# Fitting an antibody to a DM13 domain

A histidine sits on a loop of the DM13 domain-containing protein from Hymenobacter, offering a ring that can both pack and form hydrogen bonds. The same site includes aromatic strand residues, two loop glutamates and two arginines on a helix. The binder is an antibody Fv with a heavy and a light chain.

Target sequence: MPQLLKYLPLLGLLAAGSTACSSHDDAADPQPAAVTDPATLTTLKTGSVVAQGGTSSKGTLLVARNAAGKELVRLNPDFMTEFHTGSVAIYLARSADQIRVQRAANPANVLKVGVITQNGLQDLVYEGSHAGFTHVVLYCEAAQYNFGAAELK

Starting design: VH: EVKLVESGGGLVKPGGSLKLSCAASGFTFSLSAFSWVRQTPEKRLEWVVSILSDGGKIYLDSVKGRFTVSRDNARNILYLQMTSLRSEDTAMYFCARLLYIKEDNVLVMDVWGAGTSVTVSS VL: DVLMTQTPLSLPVSLGDQASISCRSSQTLEDMDGGLRLDWFLQKPGQSPKLLIYKGSNRFSGVPDRFSGSGSGTDFTLKISRVEAEDLGVYYCFQSLDIPRTFGGGTKLEIK

Predicted structure:
């Protein structure tokens, strides 16, 4: 679903350019939700990122429910991946396999929970439930390639 | 101006090895992604491998385990180490920059070198 | 693997003609956001490929407006409204949706 960021008039986006990090850019990339106070979260699942394809992806994450009863994925402060090839999408998935393959087999095999442009502590509030999903997958939409996956335990 | 120059091709027997180089200039190499693409004598193009700016690598299955892509960000050189070469690896090898187009969220092969020829023959 | 089939294999034209080149994929090329992961390249004789069109229909910087890309799903078309001598060569479609990334077999645009 489009974020409210799409309603803002954008100064010309940097179309063709370097793969530099966009962290200082006011580009259209969605921003994560405000970080929820840990004291108000109920932890449901946890995971450790295993890098895929030789990327440097690593760190930990969790699936939780906030005080409003909505589910979220928290990327912990040790969470790292790379953004030089664009933003990274975060999916709940039924395996660590390529996101495109899983969706092609059955659209219900994946749930896109958010898009990130920076490392470290972030909350990604999503609609729906983690039930039936076994993994969080880091997916570079620009490259159409998994950067890593975390098995949920 | 953005420029890529391949070198290191040659004639090699099956089972042999070659290391290809791609010297880059005119842009920030360390922030860029790249592909190696080969063109067979029949003029078919085949993607071989991509390497992302963080060093992530995606290989064509038939070369996985035999080819290793690497980058030297200090010298602005992309490498392709080829081992266990087969006759079907005979091709012109191009390096190409993968340009990130932020507005469209895609990587495109916008600049290609002129290629370096690899012949695997007994 | 995604098979990319181009037709025709050879397209003879006179200068000034409209040309139309077809590419068909064995699977949809729409990504998760509905974007088309389909690019077009031109390789002129003795040269490396040059990007013309990306993401189905976007002309790359510096590409003349006589080139246009269209299509959806599995069927894609590159049109050249008025062929010029500099347009002669081999056109390749390319998909970057799936691994391995794959090219079509090429369409040679040549003077009849």
């Amino acid at each position: 679903m489009p974020q409210l960021l799409k309603y803002l008039p954008l100064l010309g986006l940097l179309a063709a350019g370097s793969t530099a990090c966009s962290s200082h850019d006011d580009a259209a990339d969605p921003q994560p939700a405000a970080v929820t106070d840990p004291a108000t979260l109920t932890t449901l699942k946890t995971g450790s990122v295993v890098a895929q394809g030789g990327t440097s992806s690593k760190g930990t994450l969790l699936v939780a429910r906030n005080a409003a009863g909505k589910e979220l994925v928290r990327l912990n402060p040790d969470f790292m991946t790379e953004f030089h090839t664009g933003s990274v999408a975060i999916y709940l998935a039924r395996s660590a396999d390529q996101i495109r393959v899983q969706r092609a087999a059955n659209p219900a095999n994946v749930l896109k929970v958010g898009v990130i442009t920076q490392n470290g502590l972030q909350d990604l509030v999503y609609e729906g439930s983690h039930a039936g999903f076994t993994h969080v997958v880091l997916y570079c939409e620009a490259a159409q390639y998994n950067f890593g996956a975390a098995e949920l335990k | 101006e953005v420029k890529l120059v391949e070198s290191g091709g040659g004639l090699v027997k099956p089972g042999g090895s070659l290391k290809l180089s791609c010297a880059a200039s005119g842009f920030t190499f360390s922030l860029s992604a790249f592909s190696w693409v080969r063109q067979t004598p029949e003029k078919r193009l085949e993607w071989v491998v991509s390497i992302l700016s963080d060093g992530g690598k995606i290989y064509l299955d038939s070369v996985k385990g035999r080819f290793t892509v690497s980058r030297d960000n200090a010298r602005n050189i992309l490498y392709l180490q080829m081992t266990s070469l087969r006759s079907e690896d005979t091709a012109m090898y191009f390096c190409a920059r993968l340009l990130y187009i932020k507005e469209d969220n895609v990587l495109v092969m916008d600049v290609w070198g002129a290629g370096t020829s690899v012949t695997v023959s007994s | 693997d995604v098979l990319m089939t181009q037709t025709p294999l050879s397209l003879p034209v006179s200068l000034g003609d409209q040309a139309s080149i077809s590419c068909r994929s064995s699977q949809t090329l729409e990504d998760m956001d509905g974007g088309l992961r389909l690019d077009w390249f031109l390789q002129k004789p003795g040269q490396s490929p040059k990007l013309l069109i990306y993401k189905g229909s976007n002309r790359f910087s510096g590409v003349p407006d006589r080139f246009s890309g269209s299509g959806s799903g599995t069927d894609f078309t590159l049109k050249i409204s008025r062929v010029e001598a500099e347009d002669l060569g081999v056109y390749y479609c390319f998909q970057s949706l799936d691994i391995p990334r794959t090219f079509g077999g090429g369409t040679k645009l040549e003077i009849k």

All structures and effects described here are predictions from a structural model, plausible but not verified by experiment. Residues are numbered sequentially along each chain.

At the start, heavy CDR-H2 meets that histidine, target His84, along with Glu82, Tyr145 and Phe147. Heavy CDR-H3 covers target Ala142 and Ala143, while the light chain reaches from that loop to target Arg100 and Arg103.

## The His84 and Ala142 loops

What does heavy L31V/S32L/S53H/Y100D, spread over all three heavy CDRs, do to the starting design? It is predicted to be severely damaging. Originally, heavy Ser53 hydrogen-bonds to target His84, heavy Tyr100 rests against target Gly86 and Ala142, and the heavy Leu31 backbone bonds to target Thr19. Heavy Ser32 has no lasting contact. The variant cannot be placed reliably, so crowding at His84 and lost aromatic packing are only possible causes.

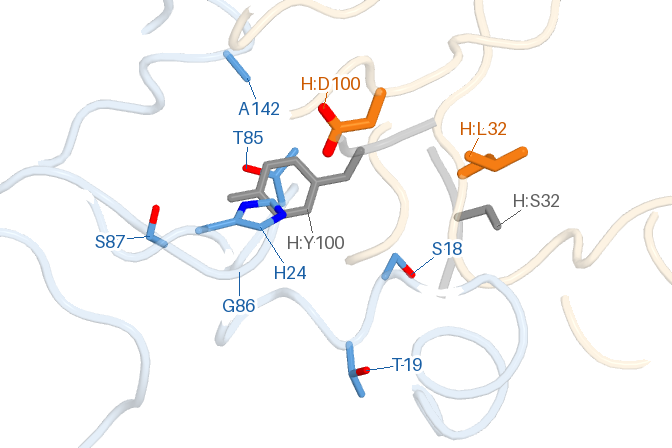
Heavy Y100D and S32L are shown with target Thr19, Gly86 and Ala142, with old side chains gray, new ones orange and target residues blue. Only one of the repeated predictions is pictured each time, with dashes for its possible hydrogen bonds; some don't hold up in repeat predictions, and the text doesn't count them.

How does heavy V106F/L107F fare in CDR-H3? Predicted affinity decreases sharply. Heavy Leu107 fits against target Thr85, Ala142 and Ala143, while heavy Val106 only grazes Ala142. No dependable binding arrangement emerges for the variant, perhaps because two rigid rings are too bulky beside these small residues.

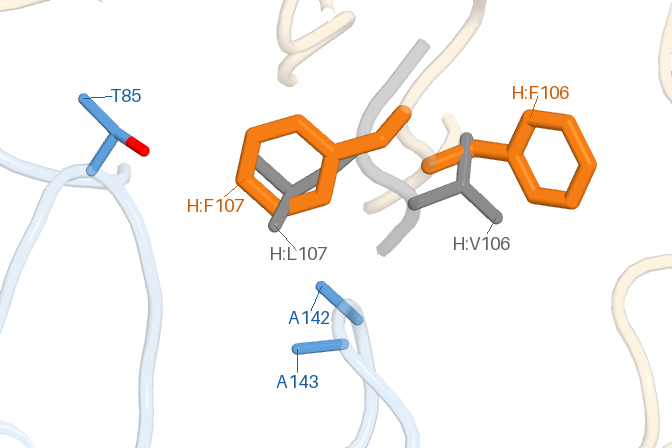
Heavy V106F/L107F is shown with target Thr85, Ala142 and Ala143.

What follows from light R37H/R101T, in CDR-L1 and CDR-L3? This trial is predicted to be highly damaging. Light Arg37 hydrogen-bonds to the target backbone at Glu141 and Ala142, and light Arg101 does so at Ala143. The shorter replacements probably cannot reach as far, though the variant's position is uncertain. The starting design remains the best design so far.

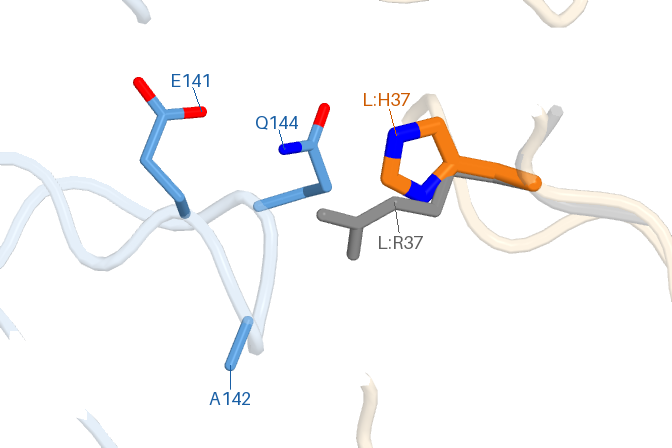
Light R37H is laid onto the earlier design's pose beside target Glu141, Ala142 and Gln144.

## The charged residues of the site

What happens with heavy D54K in CDR-H2 and light M32E in CDR-L1? Predicted affinity increases greatly, and both mutations are carried forward. Heavy Asp54 holds a negative charge near target Glu82, whereas lysine keeps the packing without that repulsion. Light Met32 lies against target Tyr91, Ile99 and Arg103. Glutamate instead forms a salt bridge with target Arg103 and a hydrogen bond to Gln144, despite nearby Glu141. Better charge matching is the likely reason, but the binder also shifts, and neither mutation is tested alone.

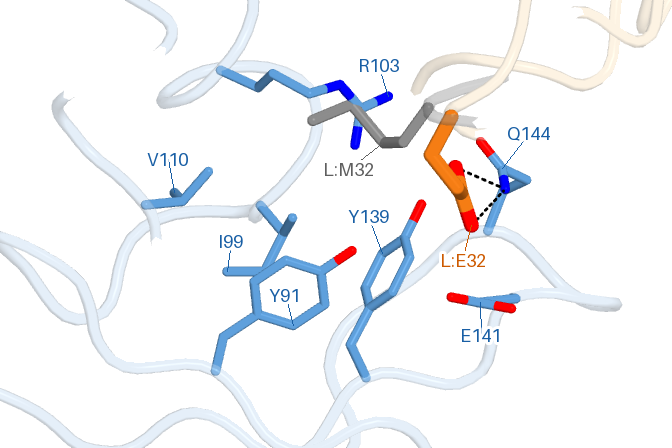
Light M32E is shown among target Tyr91, Arg103, Glu141 and Gln144.

Where does light D33T/L97A take this new design? It is predicted to be advantageous, and the pair joins the best design so far. Light Asp33 lies near the like charges of target Asp26 and Glu141, while neutral threonine makes no persistent contact. In CDR-L3, light Ala97 keeps leucine's packing against target Arg100 and adds a hydrogen bond from its own backbone. Reduced repulsion, a closer approach to the arginine, or both could account for the gain.

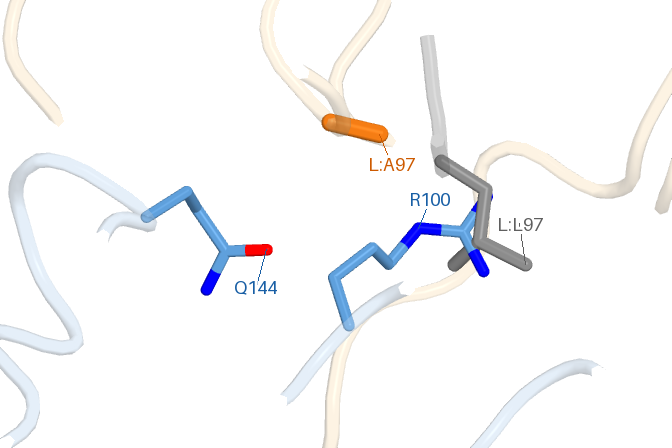
Light L97A is shown with target Arg100 and Gln144.

## Heavy CDR-H1 and the CDR-H2 turn

What is the effect of heavy L31H/G56F? Predicted affinity decreases steeply. Heavy Leu31 brushes target His84, and its replacement finds no steady partner. Heavy Gly56 bonds through its backbone to target Glu82, whereas phenylalanine spreads across target Gly53, Thr55, His84, Tyr145 and Phe147. The binder moves, and heavy Leu52 loses those last two residues. The new ring seems to gain its contacts at the expense of existing ones.

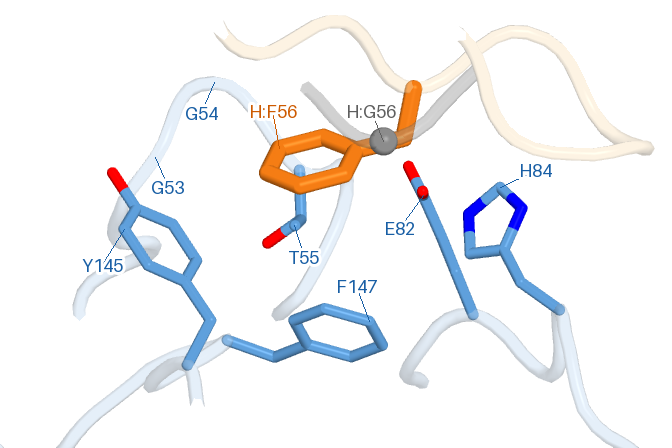
Heavy G56F is shown with target Glu82, His84, Tyr145 and Phe147.

How does the design respond to heavy L31Q/G56Q/L99M with light D31Q? The combination is predicted to be very damaging. Of the original residues, only heavy Gly56 has a firm contact, its backbone bond to target Glu82. The turn may need glycine's small size or flexibility, but with four mutations and no reliable placement, the cause stays open.

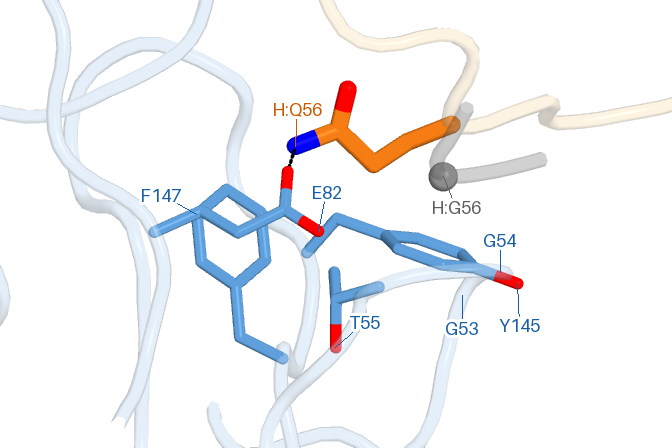
Heavy G56Q is shown near target Gly53, Thr55, Glu82 and Tyr145.

And heavy A33Y/G56N? Here too, predicted affinity decreases greatly. Heavy Tyr33 keeps alanine's contact with target His84, bonds to its backbone and reaches target Thr19. Heavy Asn56 trades the bond to target Glu82 for bonds to Gly54, His84 and Tyr145. As the binder shifts, however, heavy Leu52, Lys54 and Lys57 lose target Phe147, Glu82 and Gly53, respectively. The extra hydrogen bonds apparently do not repay the unseating of CDR-H2.

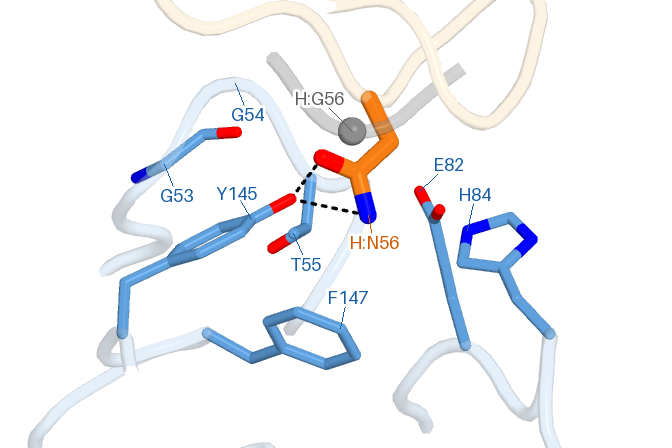
Heavy G56N is shown with target Gly54, Thr55, His84 and Tyr145.

## Light CDR-L3 and the heavy loops

What comes of heavy L31A/D104Y with light T33D/R101Y? Predicted affinity increases, and all four are kept, including the return to light Asp33. Light Tyr101 preserves arginine's hydrogen bond to the target Ala143 backbone. Heavy residue 31 still only skims target His84, and the other two positions have no stable contact before or after.

The gain may come from an accompanying shift. Heavy Lys57 adds a backbone bond with target Gly54, light Glu30 adds one to target Arg100, and light Glu32 hydrogen-bonds to target Tyr139, although heavy Leu52 leaves target Tyr145. No single mutation can take the credit.

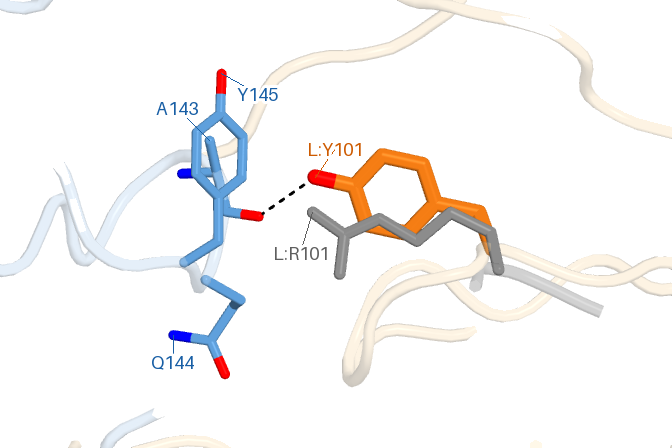
Light R101Y is shown beside target Ala143, Gln144 and Tyr145.

How does heavy L52Q/G55D with light A97L/Y101F compare? It is predicted to be strongly damaging. Heavy residue 52 exchanges packing against target His84 and Phe147 for a hydrogen bond to Thr85. Heavy Asp55 gains contacts but brings negative charge close to target Glu82. Light Leu97 touches target Arg100 without alanine's backbone bond, and light Phe101 lacks the hydroxyl that bonds to target Ala143. Any of these could contribute.

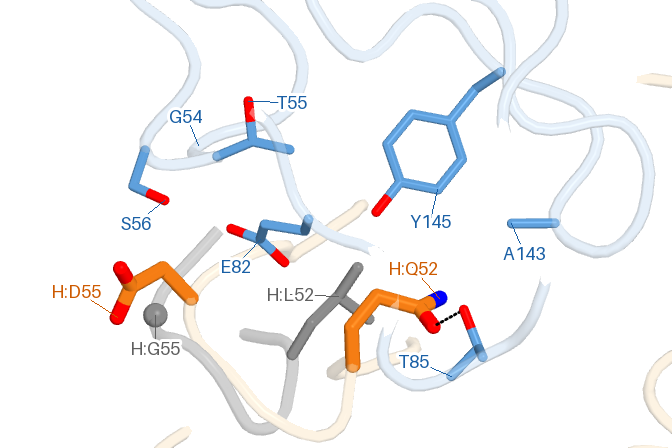
Heavy L52Q/G55D is shown with target Thr55, Glu82 and Thr85.

What if heavy A31L is paired with light S96R? A large decrease in predicted affinity follows. Both positions have at most glancing contacts, before and after, so their own interactions explain little. The effect may be indirect: the binder shifts, breaking the hydrogen bonds from heavy Ser53 to target His84 and from light Glu32 to target Tyr139.

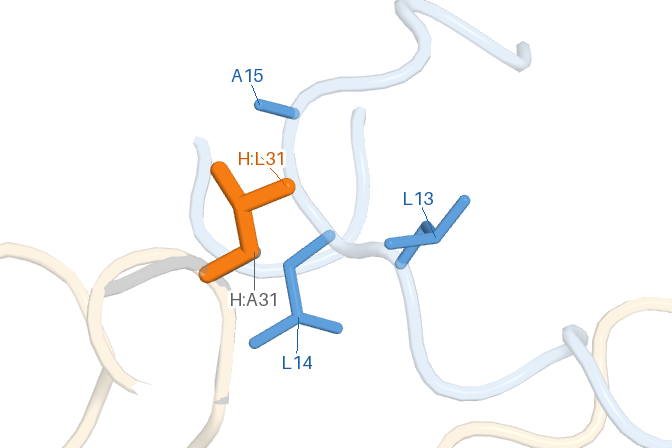
Heavy A31L is shown near target Leu13, Leu14 and Ala15, with the old binder laid onto the new pose.

What does heavy K54L with light I99P do? The pair is predicted to be damaging. Heavy Leu54 still lies against target Glu82 but offers it no positive charge. Light Ile99 packs against target Gln98 and Tyr145, whereas proline only grazes Gln144 and Tyr145. The backbone bond between heavy Lys57 and target Gly54 also disappears.

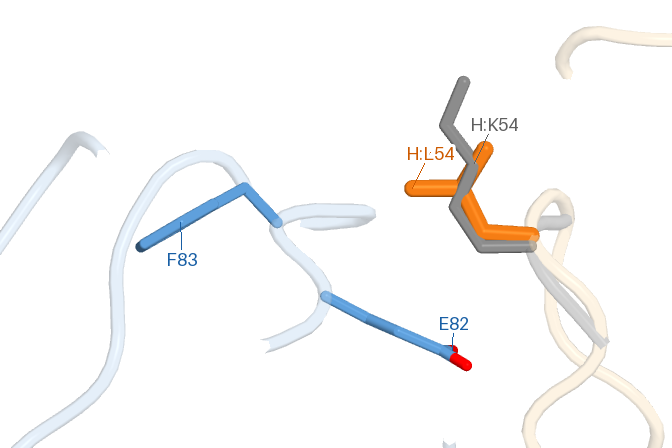
Heavy K54L is shown beside target Glu82 and Phe83.

What if light I99P comes with heavy A33P instead? Predicted affinity again decreases. Light Pro99 gives up the same packing, and heavy Pro33 loses alanine's contact with target His84. The shared mutation suggests that light Ile99 is useful, although neither trial isolates it.

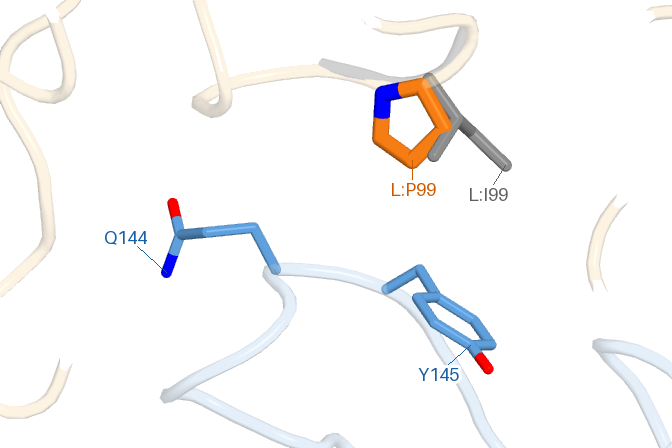
Light I99P is shown with target Gln144 and Tyr145, with the old binder laid onto the new pose.

## Light CDR-L1 and the target helix

How does heavy G55L/Y100S with light E32Q/I99M turn out? It is predicted to be severely damaging. In the best design so far, heavy Tyr100 covers target Thr85 and Ala142, and light Glu32 pairs with target Arg103. Serine removes the ring and glutamine the charge, while the other mutations add bulk to CDR-H2 and reshape a side chain facing target Tyr145. The variant has no trustworthy placement, so these remain candidate explanations.

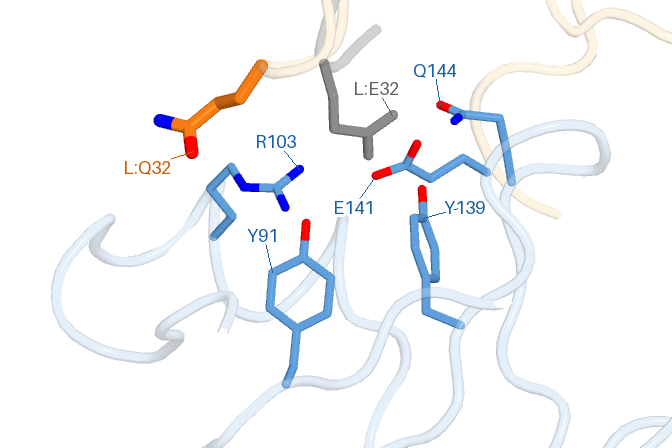
Light E32Q is laid onto the earlier design's pose near target Arg103, Tyr139 and Gln144.

What about two tryptophans, heavy V106W and light L29W? Predicted affinity decreases by a wide margin. Heavy Val106 just reaches target Ala142, as light Leu29 does target Arg100, and neither tryptophan makes a consistent contact. The binder moves, losing the backbone bonds from light Thr28 and Glu30 to target Arg100 and from heavy Lys57 to target Gly54. The bulky rings may disturb how the loops sit.

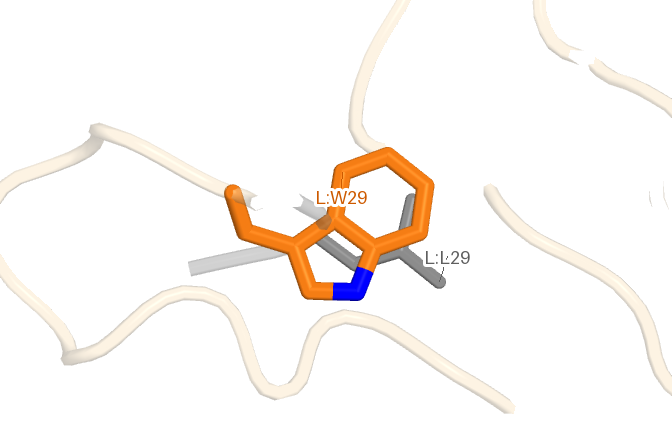
Light L29W is shown with the old binder laid onto the new pose and no target residue near enough to draw.

What results from light T28A/D31E? This trial is predicted to be highly damaging. Light Ala28 retains the backbone bond to target Arg100, and light Glu31 forms salt bridges with target Arg100 and Arg103, where aspartate makes only faint contacts. Yet light Glu32 loses its bridge to Arg103, and light Glu30 its backbone bond to Arg100. Light Asp33 gains a bridge to Arg103 but also approaches target Glu141. The acidic side chains appear to compete for the same arginines, upsetting a more favorable arrangement.

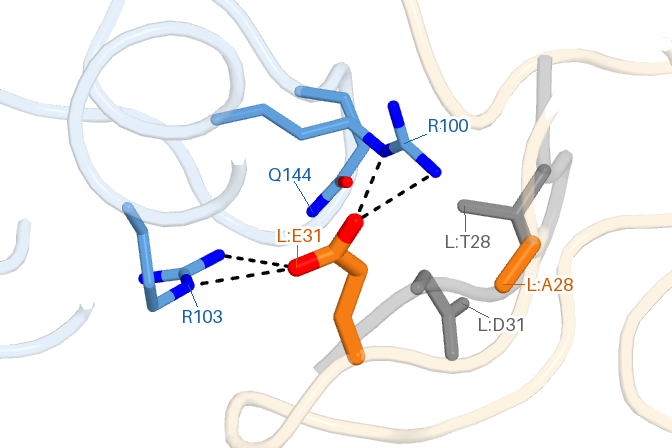
Light T28A/D31E is shown with target Arg100, Arg103 and Gln144.

## The whole interface

The best design overall carries heavy L31A/D54K/D104Y and light M32E/L97A/R101Y, and its predicted affinity is far above that of the start.

Final design: VH: EVKLVESGGGLVKPGGSLKLSCAASGFTFSASAFSWVRQTPEKRLEWVVSILSKGGKIYLDSVKGRFTVSRDNARNILYLQMTSLRSEDTAMYFCARLLYIKEYNVLVMDVWGAGTSVTVSS VL: DVLMTQTPLSLPVSLGDQASISCRSSQTLEDEDGGLRLDWFLQKPGQSPKLLIYKGSNRFSGVPDRFSGSGSGTDFTLKISRVEAEDLGVYYCFQSADIPYTFGGGTKLEIK

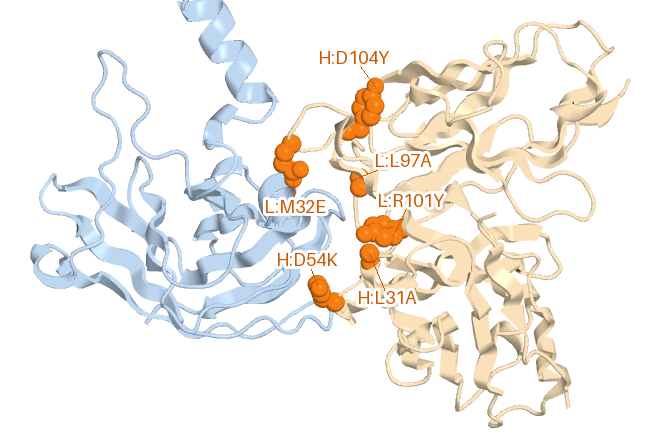
The final complex is shown with the target pale blue, the binder pale orange and the side chains that differ from the start as orange spheres.

On the heavy side, the predictions favor small residues at 33 and 53 against target His84, a hydrophobic Leu52 against target His84 and Phe147, and lysine over aspartate at 54, beside target Glu82. They also favor keeping heavy Gly55 and Gly56 next to the backbone bonds of Lys57, with heavy Tyr100 and Leu107 covering target Thr85, Ala142 and Ala143.

On the light side, they favor glutamate at 32 for target Arg103, while target Arg100 is held by light Asp98 and the backbones of Thr28, Glu30 and a small Ala97. Long hydrogen-bond donors at light 37 and 101 suit the target backbone from Glu141 to Ala143, and light Ile99 supplies packing against target Tyr145.

These preferences are inferred from mutations made in groups. Taken together, the predictions argue against acidic side chains near target Glu82, added bulk in the CDR-H2 turn or at heavy 106 and 107, proline in place of packing residues, and new contacts that displace the existing bonds to the target's backbone and arginines.